Swaps in a minibinder against a Helcococcus single-stranded DNA-binding protein

The target is single-stranded DNA-binding protein from Helcococcus.

Target sequence: MNNVVLMGRLTRTPELRYLQGSNRAYIRLNIAVEKNLSKDKKQELESKGMPTADFINCVCWGTLAENIAKFVDKGSRIIINGSIQTGSYEKDGQKIYTTDVLIHNSEFIDWKNSNNGIDQTQGYKDDHNQTDSFEYTAEYNPVDDNRIPF

Starting binder: GFSYLKREVEPMIEEIREAEDPEERFQLFQDYVYFLLDEFEQNPDEFSEEEREEAKQDAAEEAEKHGFDFEGVLNNFEANQ

Predicted starting complex, target first:
Amino acid sequence: MNNVVLMGRLTRTPELRYLQGSNRAYIRLNIAVEKNLSKDKKQELESKGMPTADFINCVCWGTLAENIAKFVDKGSRIIINGSIQTGSYEKDGQKIYTTDVLIHNSEFIDWKNSNNGIDQTQGYKDDHNQTDSFEYTAEYNPVDDNRIPF
Amino acid sequence: GFSYLKREVEPMIEEIREAEDPEERFQLFQDYVYFLLDEFEQNPDEFSEEEREEAKQDAAEEAEKHGFDFEGVLNNFEANQ
Repeated sequence: MNNVVLMGRLTRTPELRYLQGSNRAYIRLNIAVEKNLSKDKKQELESKGMPTADFINCVCWGTLAENIAKFVDKGSRIIINGSIQTGSYEKDGQKIYTTDVLIHNSEFIDWKNSNNGIDQTQGYKDDHNQTDSFEYTAEYNPVDDNRIPF
Repeated sequence: GFSYLKREVEPMIEEIREAEDPEERFQLFQDYVYFLLDEFEQNPDEFSEEEREEAKQDAAEEAEKHGFDFEGVLNNFEANQ
């Protein structure tokens, strides 16, 4: 079994790429995931200017990659579910092993144009009163941003 | 065909060799391998087995120059399908 669930913030702007043959999208991300530290240890690291997060490289393919690039930016929180992949390269005569998370699913928390449901219209017409067959309703969705994720 | 593939990969290989940052160089190599494998998958009748092996051998040789985990890149791409 190879499964990972992480919540963190993007450390840099995502860069979307496409394969020429299939036009399949892919994207590389890095997310900062807060370490599970005691209050004293976290304060100690901060006083030394040391990071209190783990920095996790991720890769994502397809429509989800396009949506991440479109709706998630540097500093945004994201929840991901995926699996671990590995690789390696050489630096200064030493082998450096890489560990990446292949993202299978994601939930966006801090999107620019998202309606997180907290201020949804609440069924601006969700009165029990179906006898009105509908109307009319002025349907004001709270469209703060004008984008809808898929 | 195979001539098109060779022309398209030439600048990718050059970019890999010119990159100064080893992590960036590895990412460029991944992009090059992804391009190769995607072309083979999308055009199954345009490449002979010999041509596919030649392209993979060229990539393996480039990987060896930089210490890249070529088999890992191949396997990860196939697992993403």

All structures and binding effects here are computed, with none measured experimentally.

1. Swapping the binder's aspartate 31 to glutamate and phenylalanine 77 to tyrosine is predicted to weaken binding greatly. In the starting design, Asp31 forms salt bridges with target Arg17 and Arg28 and hydrogen-bonds to target Tyr26, while Phe77 rests on target Trp61. The variant cannot be placed reliably. Glutamate keeps the charge but may overreach, or the added hydroxyl may fit poorly.

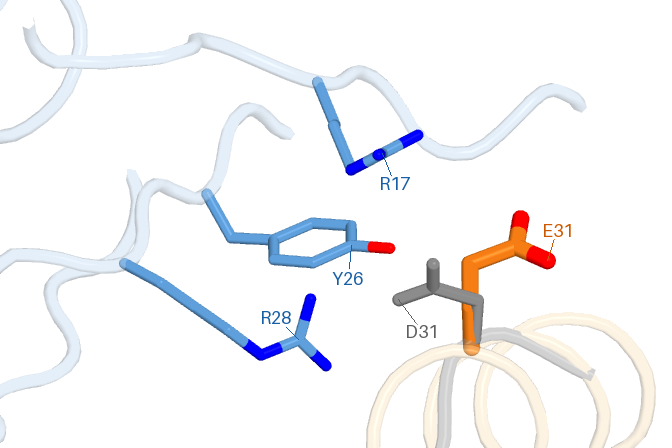
Aspartate 31 to glutamate, overlaid on the earlier pose near target Arg17, Tyr26 and Arg28, with the old side chain gray, the new one orange and target residues blue. Each close-up shows one of several predicted models, with close polar atoms joined by dashes; the text goes by what most predictions agree on, which may be fewer bonds.

2. Glutamate 23 to asparagine with aspartate 31 to glutamine ranks far worse than the incumbent, still the starting design. No dependable pose emerges. Binder Glu23 normally lies against target Tyr89, and a neutral amide at 31 cannot form salt bridges with the target's arginines, so either swap could be responsible.

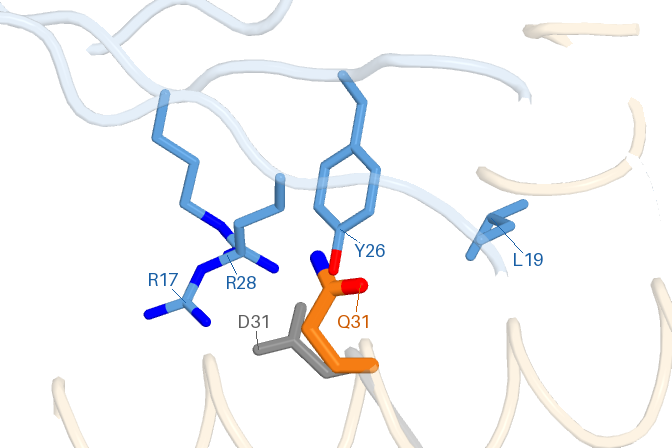
Aspartate 31 to glutamine, overlaid on the earlier pose near target Arg17, Tyr26 and Arg28.

3. Aspartate 69 to tyrosine plus asparagine 80 to phenylalanine leaves expected affinity about the same, and the incumbent stays. Tyr69 preserves the backbone hydrogen bond to target Ser88, but Phe80 gives up Asn80's contacts with target Arg24, Trp61 and Leu102. The binder shifts, trading other contacts for new ones, including a salt bridge from its Glu23 to target Lys91. Gains and losses may cancel.

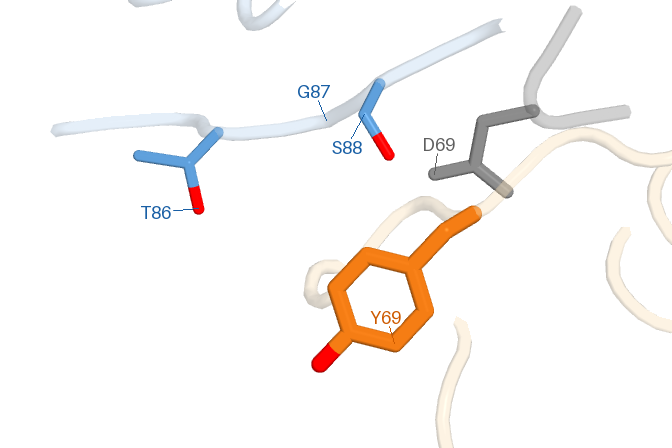
Aspartate 69 to tyrosine beside target Thr86, Gly87 and Ser88.

4. With glutamate 23 to arginine and aspartate 38 to glutamate, affinity is expected to fall sharply. The incumbent's Asp38 touches target Leu19 and hydrogen-bonds to the backbone of target Gly21 and Ser22, as well as the serine side chain. The variant's pose is uncertain. A longer acid could miss that loop geometry, although the charge reversal at 23 may also contribute.

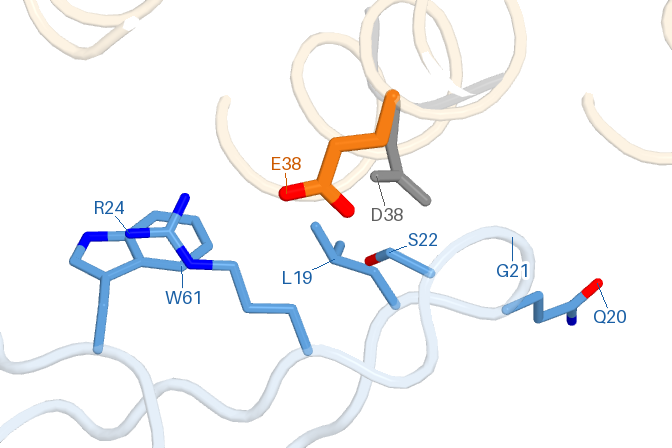
Aspartate 38 to glutamate, overlaid on the earlier pose near target Leu19, Gly21 and Ser22.

5. Phenylalanine 26 to histidine and glutamine 81 to aspartate together rank worse. Binder Phe26 sits against target Gly87, Tyr89 and Thr98. Of these, histidine keeps only Tyr89, while adding a hydrogen bond to the target's Ser88 backbone. Asp81 loses the glutamine's hydrogen bond to target Arg24 despite its complementary charge. Reduced packing and shorter reach are both plausible costs.

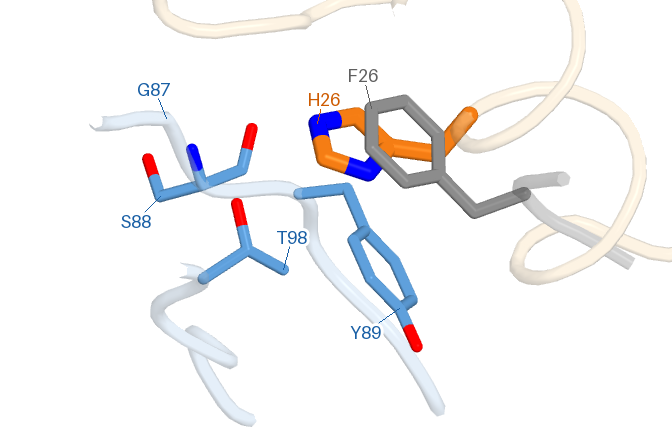
Phenylalanine 26 to histidine among target Gly87, Ser88, Tyr89 and Thr98.

6. Changing phenylalanine 35 to methionine and aspartate 38 to histidine is predicted to weaken binding severely. Binder Phe35 normally leans on target Gln20, next to the loop residues held by Asp38. With both replaced, no convincing pose remains. A histidine ring is probably a poor substitute for a compact carboxylate accepting backbone hydrogen bonds.

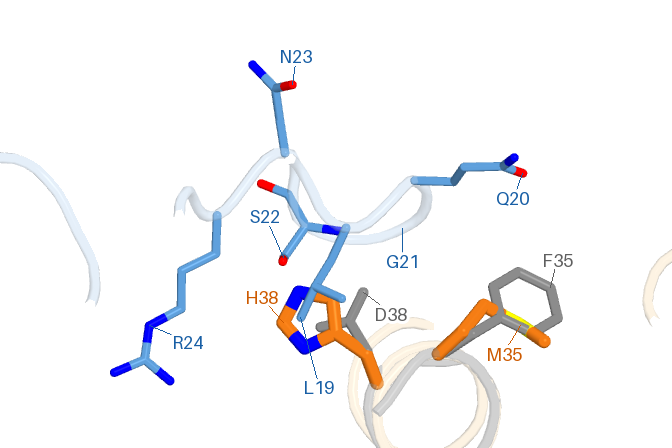
Phenylalanine 35 to methionine and aspartate 38 to histidine, overlaid on the earlier pose near target Leu19, Gln20, Gly21 and Ser22.

7. Glutamate 15 to lysine with glutamate 24 to aspartate is expected to enhance affinity, and this variant becomes the incumbent. Neither binder position touches the target consistently, before or after, so the contacts do not explain the gain.

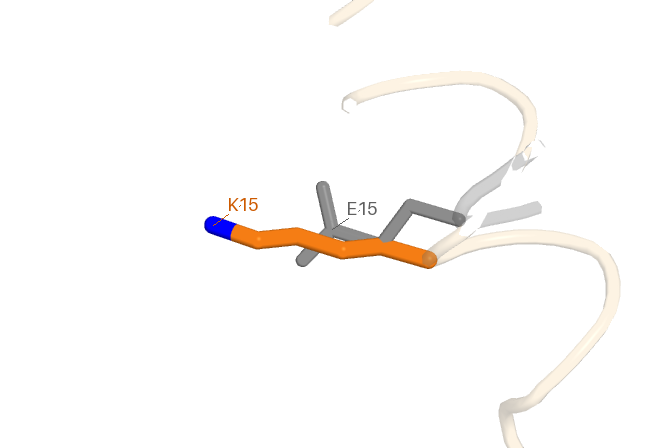
Glutamate 15 to lysine, with no target residue near enough to draw.

8. Glutamate 23 to alanine plus aspartate 69 to glutamate ranks far worse. Ala23 still touches target Tyr89. Glu69 makes a salt bridge with target Lys95, but the packing and backbone hydrogen bond to target Ser88 disappear. Tyr69 retained that bond in variant 3, so its loss may matter, though every variant altering binder Glu23 has also fared badly.

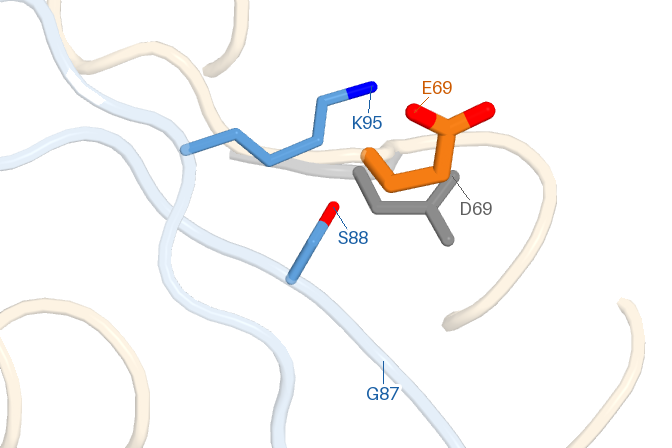
Aspartate 69 to glutamate with target Gly87, Ser88 and Lys95.

9. For aspartate 38 to lysine and glutamine 42 to methionine, the prediction is much weaker binding. Both original binder residues sit against target Gly21 and Ser22, and the variant finds no settled placement. Lysine cannot accept the hydrogen bonds that aspartate does. Glutamate, histidine and lysine at 38 all accompany large losses, suggesting a need for a short acceptor, though none is tested alone.

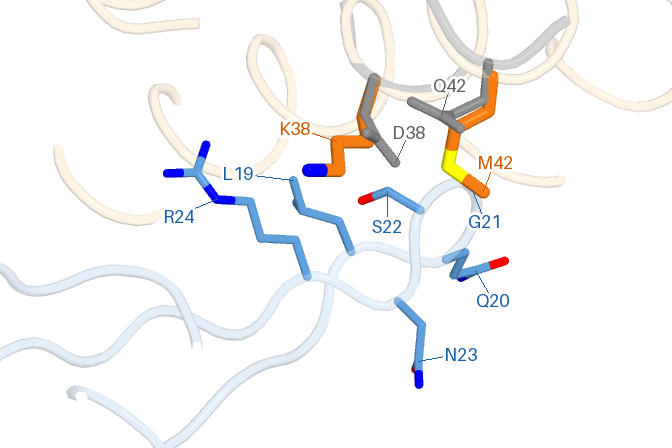
Aspartate 38 to lysine and glutamine 42 to methionine, overlaid on the earlier pose near target Leu19, Gly21 and Ser22.

10. Aspartate 31 to tyrosine combined with aspartate 69 to tyrosine is expected to reduce affinity drastically. The pose is again unreliable. Because Tyr69 is tolerated in variant 3, suspicion falls on binder position 31. Glutamate, glutamine and tyrosine there all accompany steep drops, so the site by the target's arginines seems to want both negative charge and short reach.

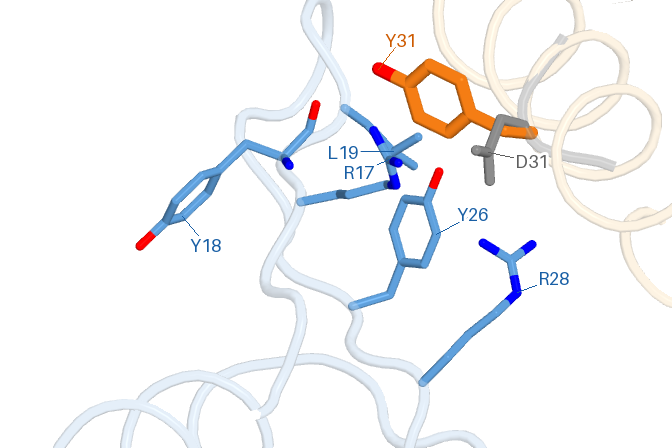
Aspartate 31 to tyrosine, overlaid on the earlier pose near target Arg17, Tyr26 and Arg28.

11. Phenylalanine 26 to tyrosine with alanine 79 to glutamate is predicted to strengthen binding, making this the new incumbent. The binder's ring no longer touches target Gly87 but, unlike histidine, stays against target Ser88, Tyr89 and Thr98. Glu79 hydrogen-bonds to target Gln85, where alanine had no lasting contact, and binder Asn76 adds a backbone hydrogen bond to the same glutamine. These bonds could explain the gain, but the swaps are not separated.

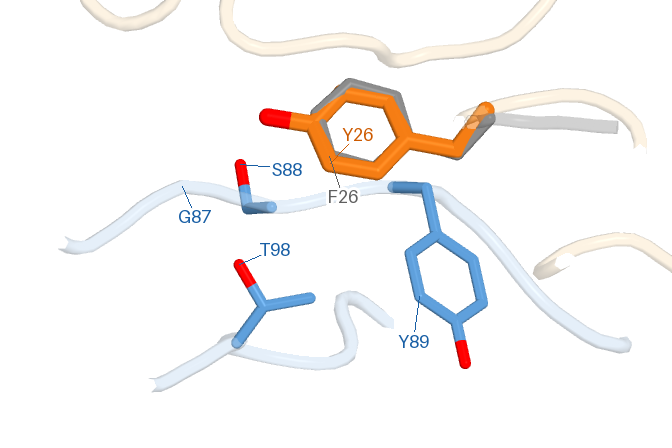
Phenylalanine 26 to tyrosine among target Gly87, Ser88, Tyr89 and Thr98.

12. Methionine 12 to tyrosine and asparagine 80 to serine rank better and are carried forward. Binder Tyr12 only grazes target Gln20, where methionine had no regular contact. Ser80 keeps the backbone hydrogen bond to target Arg24 and the packing against target Trp61 and Leu102, all of which Phe80 lost. A small residue seems to suit this spot, but such similar contacts leave the gain largely unexplained.

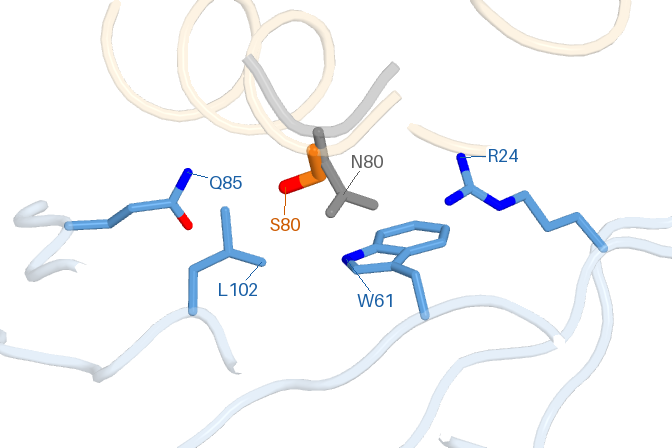
Asparagine 80 to serine near target Arg24, Trp61 and Leu102.

13. Swapping glutamine 27 to tryptophan and histidine 66 to leucine is expected to reduce affinity. Trp27 keeps the glutamine's packing and backbone hydrogen bond with target Arg28, and Leu66, like histidine, just brushes target Glu90. Binder Gly67 gains a backbone bond to Glu90, while binder Asp69 leaves target Gly87. These small changes offer no clear cause.

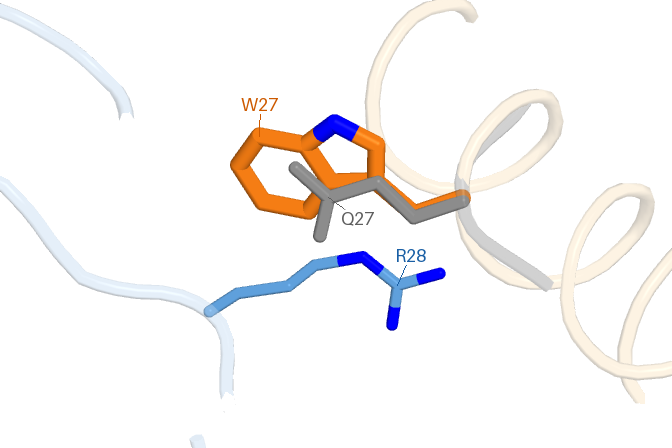
Glutamine 27 to tryptophan beside target Arg28.

14. Glutamine 27 to tryptophan, this time with glycine 72 to glutamine, ranks worse than the incumbent. Trp27 again retains the contacts with target Arg28. Gln72 forms hydrogen bonds with target Thr86 that glycine lacked, but binder Asp69 stops packing against target Gly87 and Ser88. The added side chain may nudge the neighboring binder loop away, although tryptophan could also carry a cost.

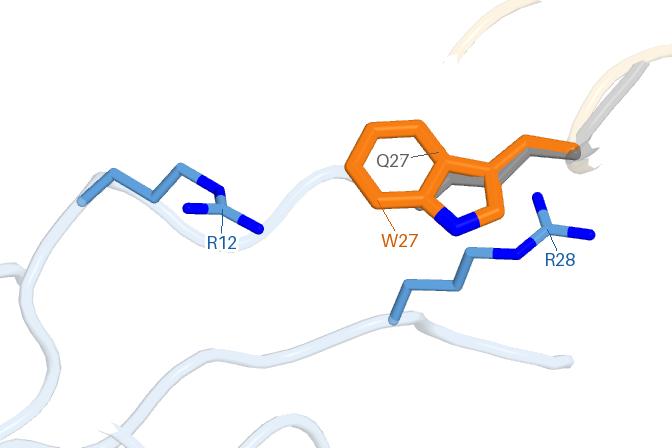
Glutamine 27 to tryptophan with target Arg12 and Arg28.

15. Leucine 28 to isoleucine plus glycine 72 to glutamine is predicted to weaken binding substantially. Binder position 28 has no stable target contact either way. Gln72 again bonds to target Thr86, also packing against it and Gly87. Meanwhile, the binder's second helix loses Gln27's backbone bond to target Arg28, Tyr34's packing on target Tyr26 and Asp38's bond to target Gly21. Beta-branched isoleucine may disturb that helix, or Gln72 may tilt the binder.

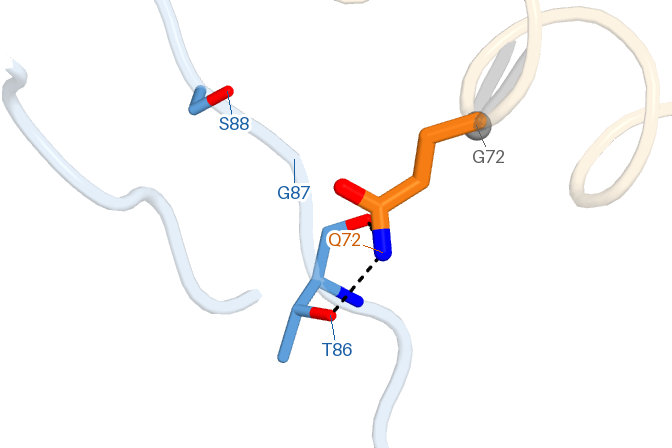
Glycine 72 to glutamine against target Thr86, Gly87 and Ser88.

16. Proline 22 to alanine with glutamate 64 to lysine ranks about level, so the incumbent is kept. Ala22 touches target Tyr89 and Lys91 as proline does, and binder position 64 makes no persistent contact with either side chain. The proline ring appears dispensable.

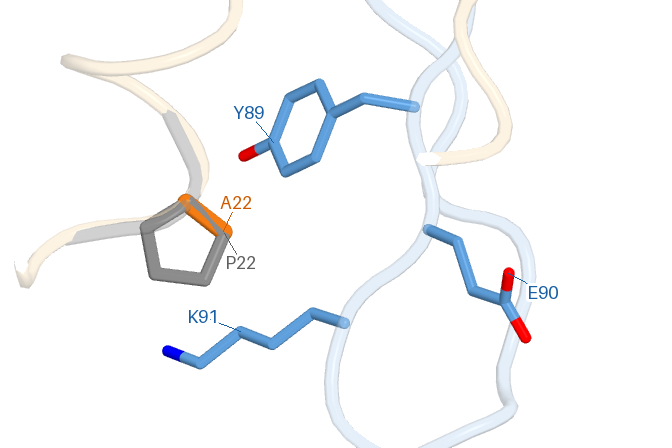
Proline 22 to alanine near target Tyr89, Glu90 and Lys91.

The best design is variant 12, which ranks far better than the start and has a confidently predicted interface. It carries the swaps to Tyr12, Lys15, Asp24, Tyr26, Glu79 and Ser80.

Final binder: GFSYLKREVEPYIEKIREAEDPEDRYQLFQDYVYFLLDEFEQNPDEFSEEEREEAKQDAAEEAEKHGFDFEGVLNNFEESQ

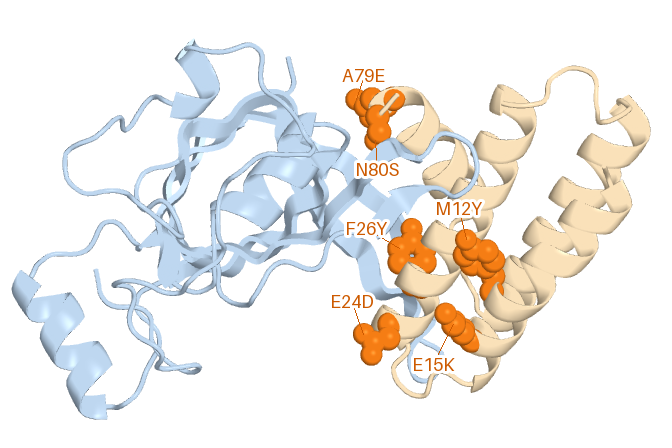
The final complex, with the target pale blue, the binder pale orange and side chains that differ from the start as orange spheres.

The predictions favor short acids at two points on the binder's second helix: Asp31 against target Arg28 and Tyr26, and Asp38 against the target's Gly21 and Ser22 loop. Aromatic packing accompanies them, with binder Tyr26 on target Tyr89 and Thr98, and binder Tyr34 and Phe77 on target Trp61. The favored design also has backbone pairing between binder 69 and target Ser88, a hydrogen-bonding side chain at 79 for target Gln85, a small residue at 80, and glutamine at 81 reaching target Arg24.

The computed results argue against lengthening or neutralizing either aspartate, replacing binder Glu23, or adding bulk at binder 27 or 72. Since the swaps all come in pairs, these single-position preferences are inferences. New polar contacts tend not to pay off in these models when established ones are lost along the way.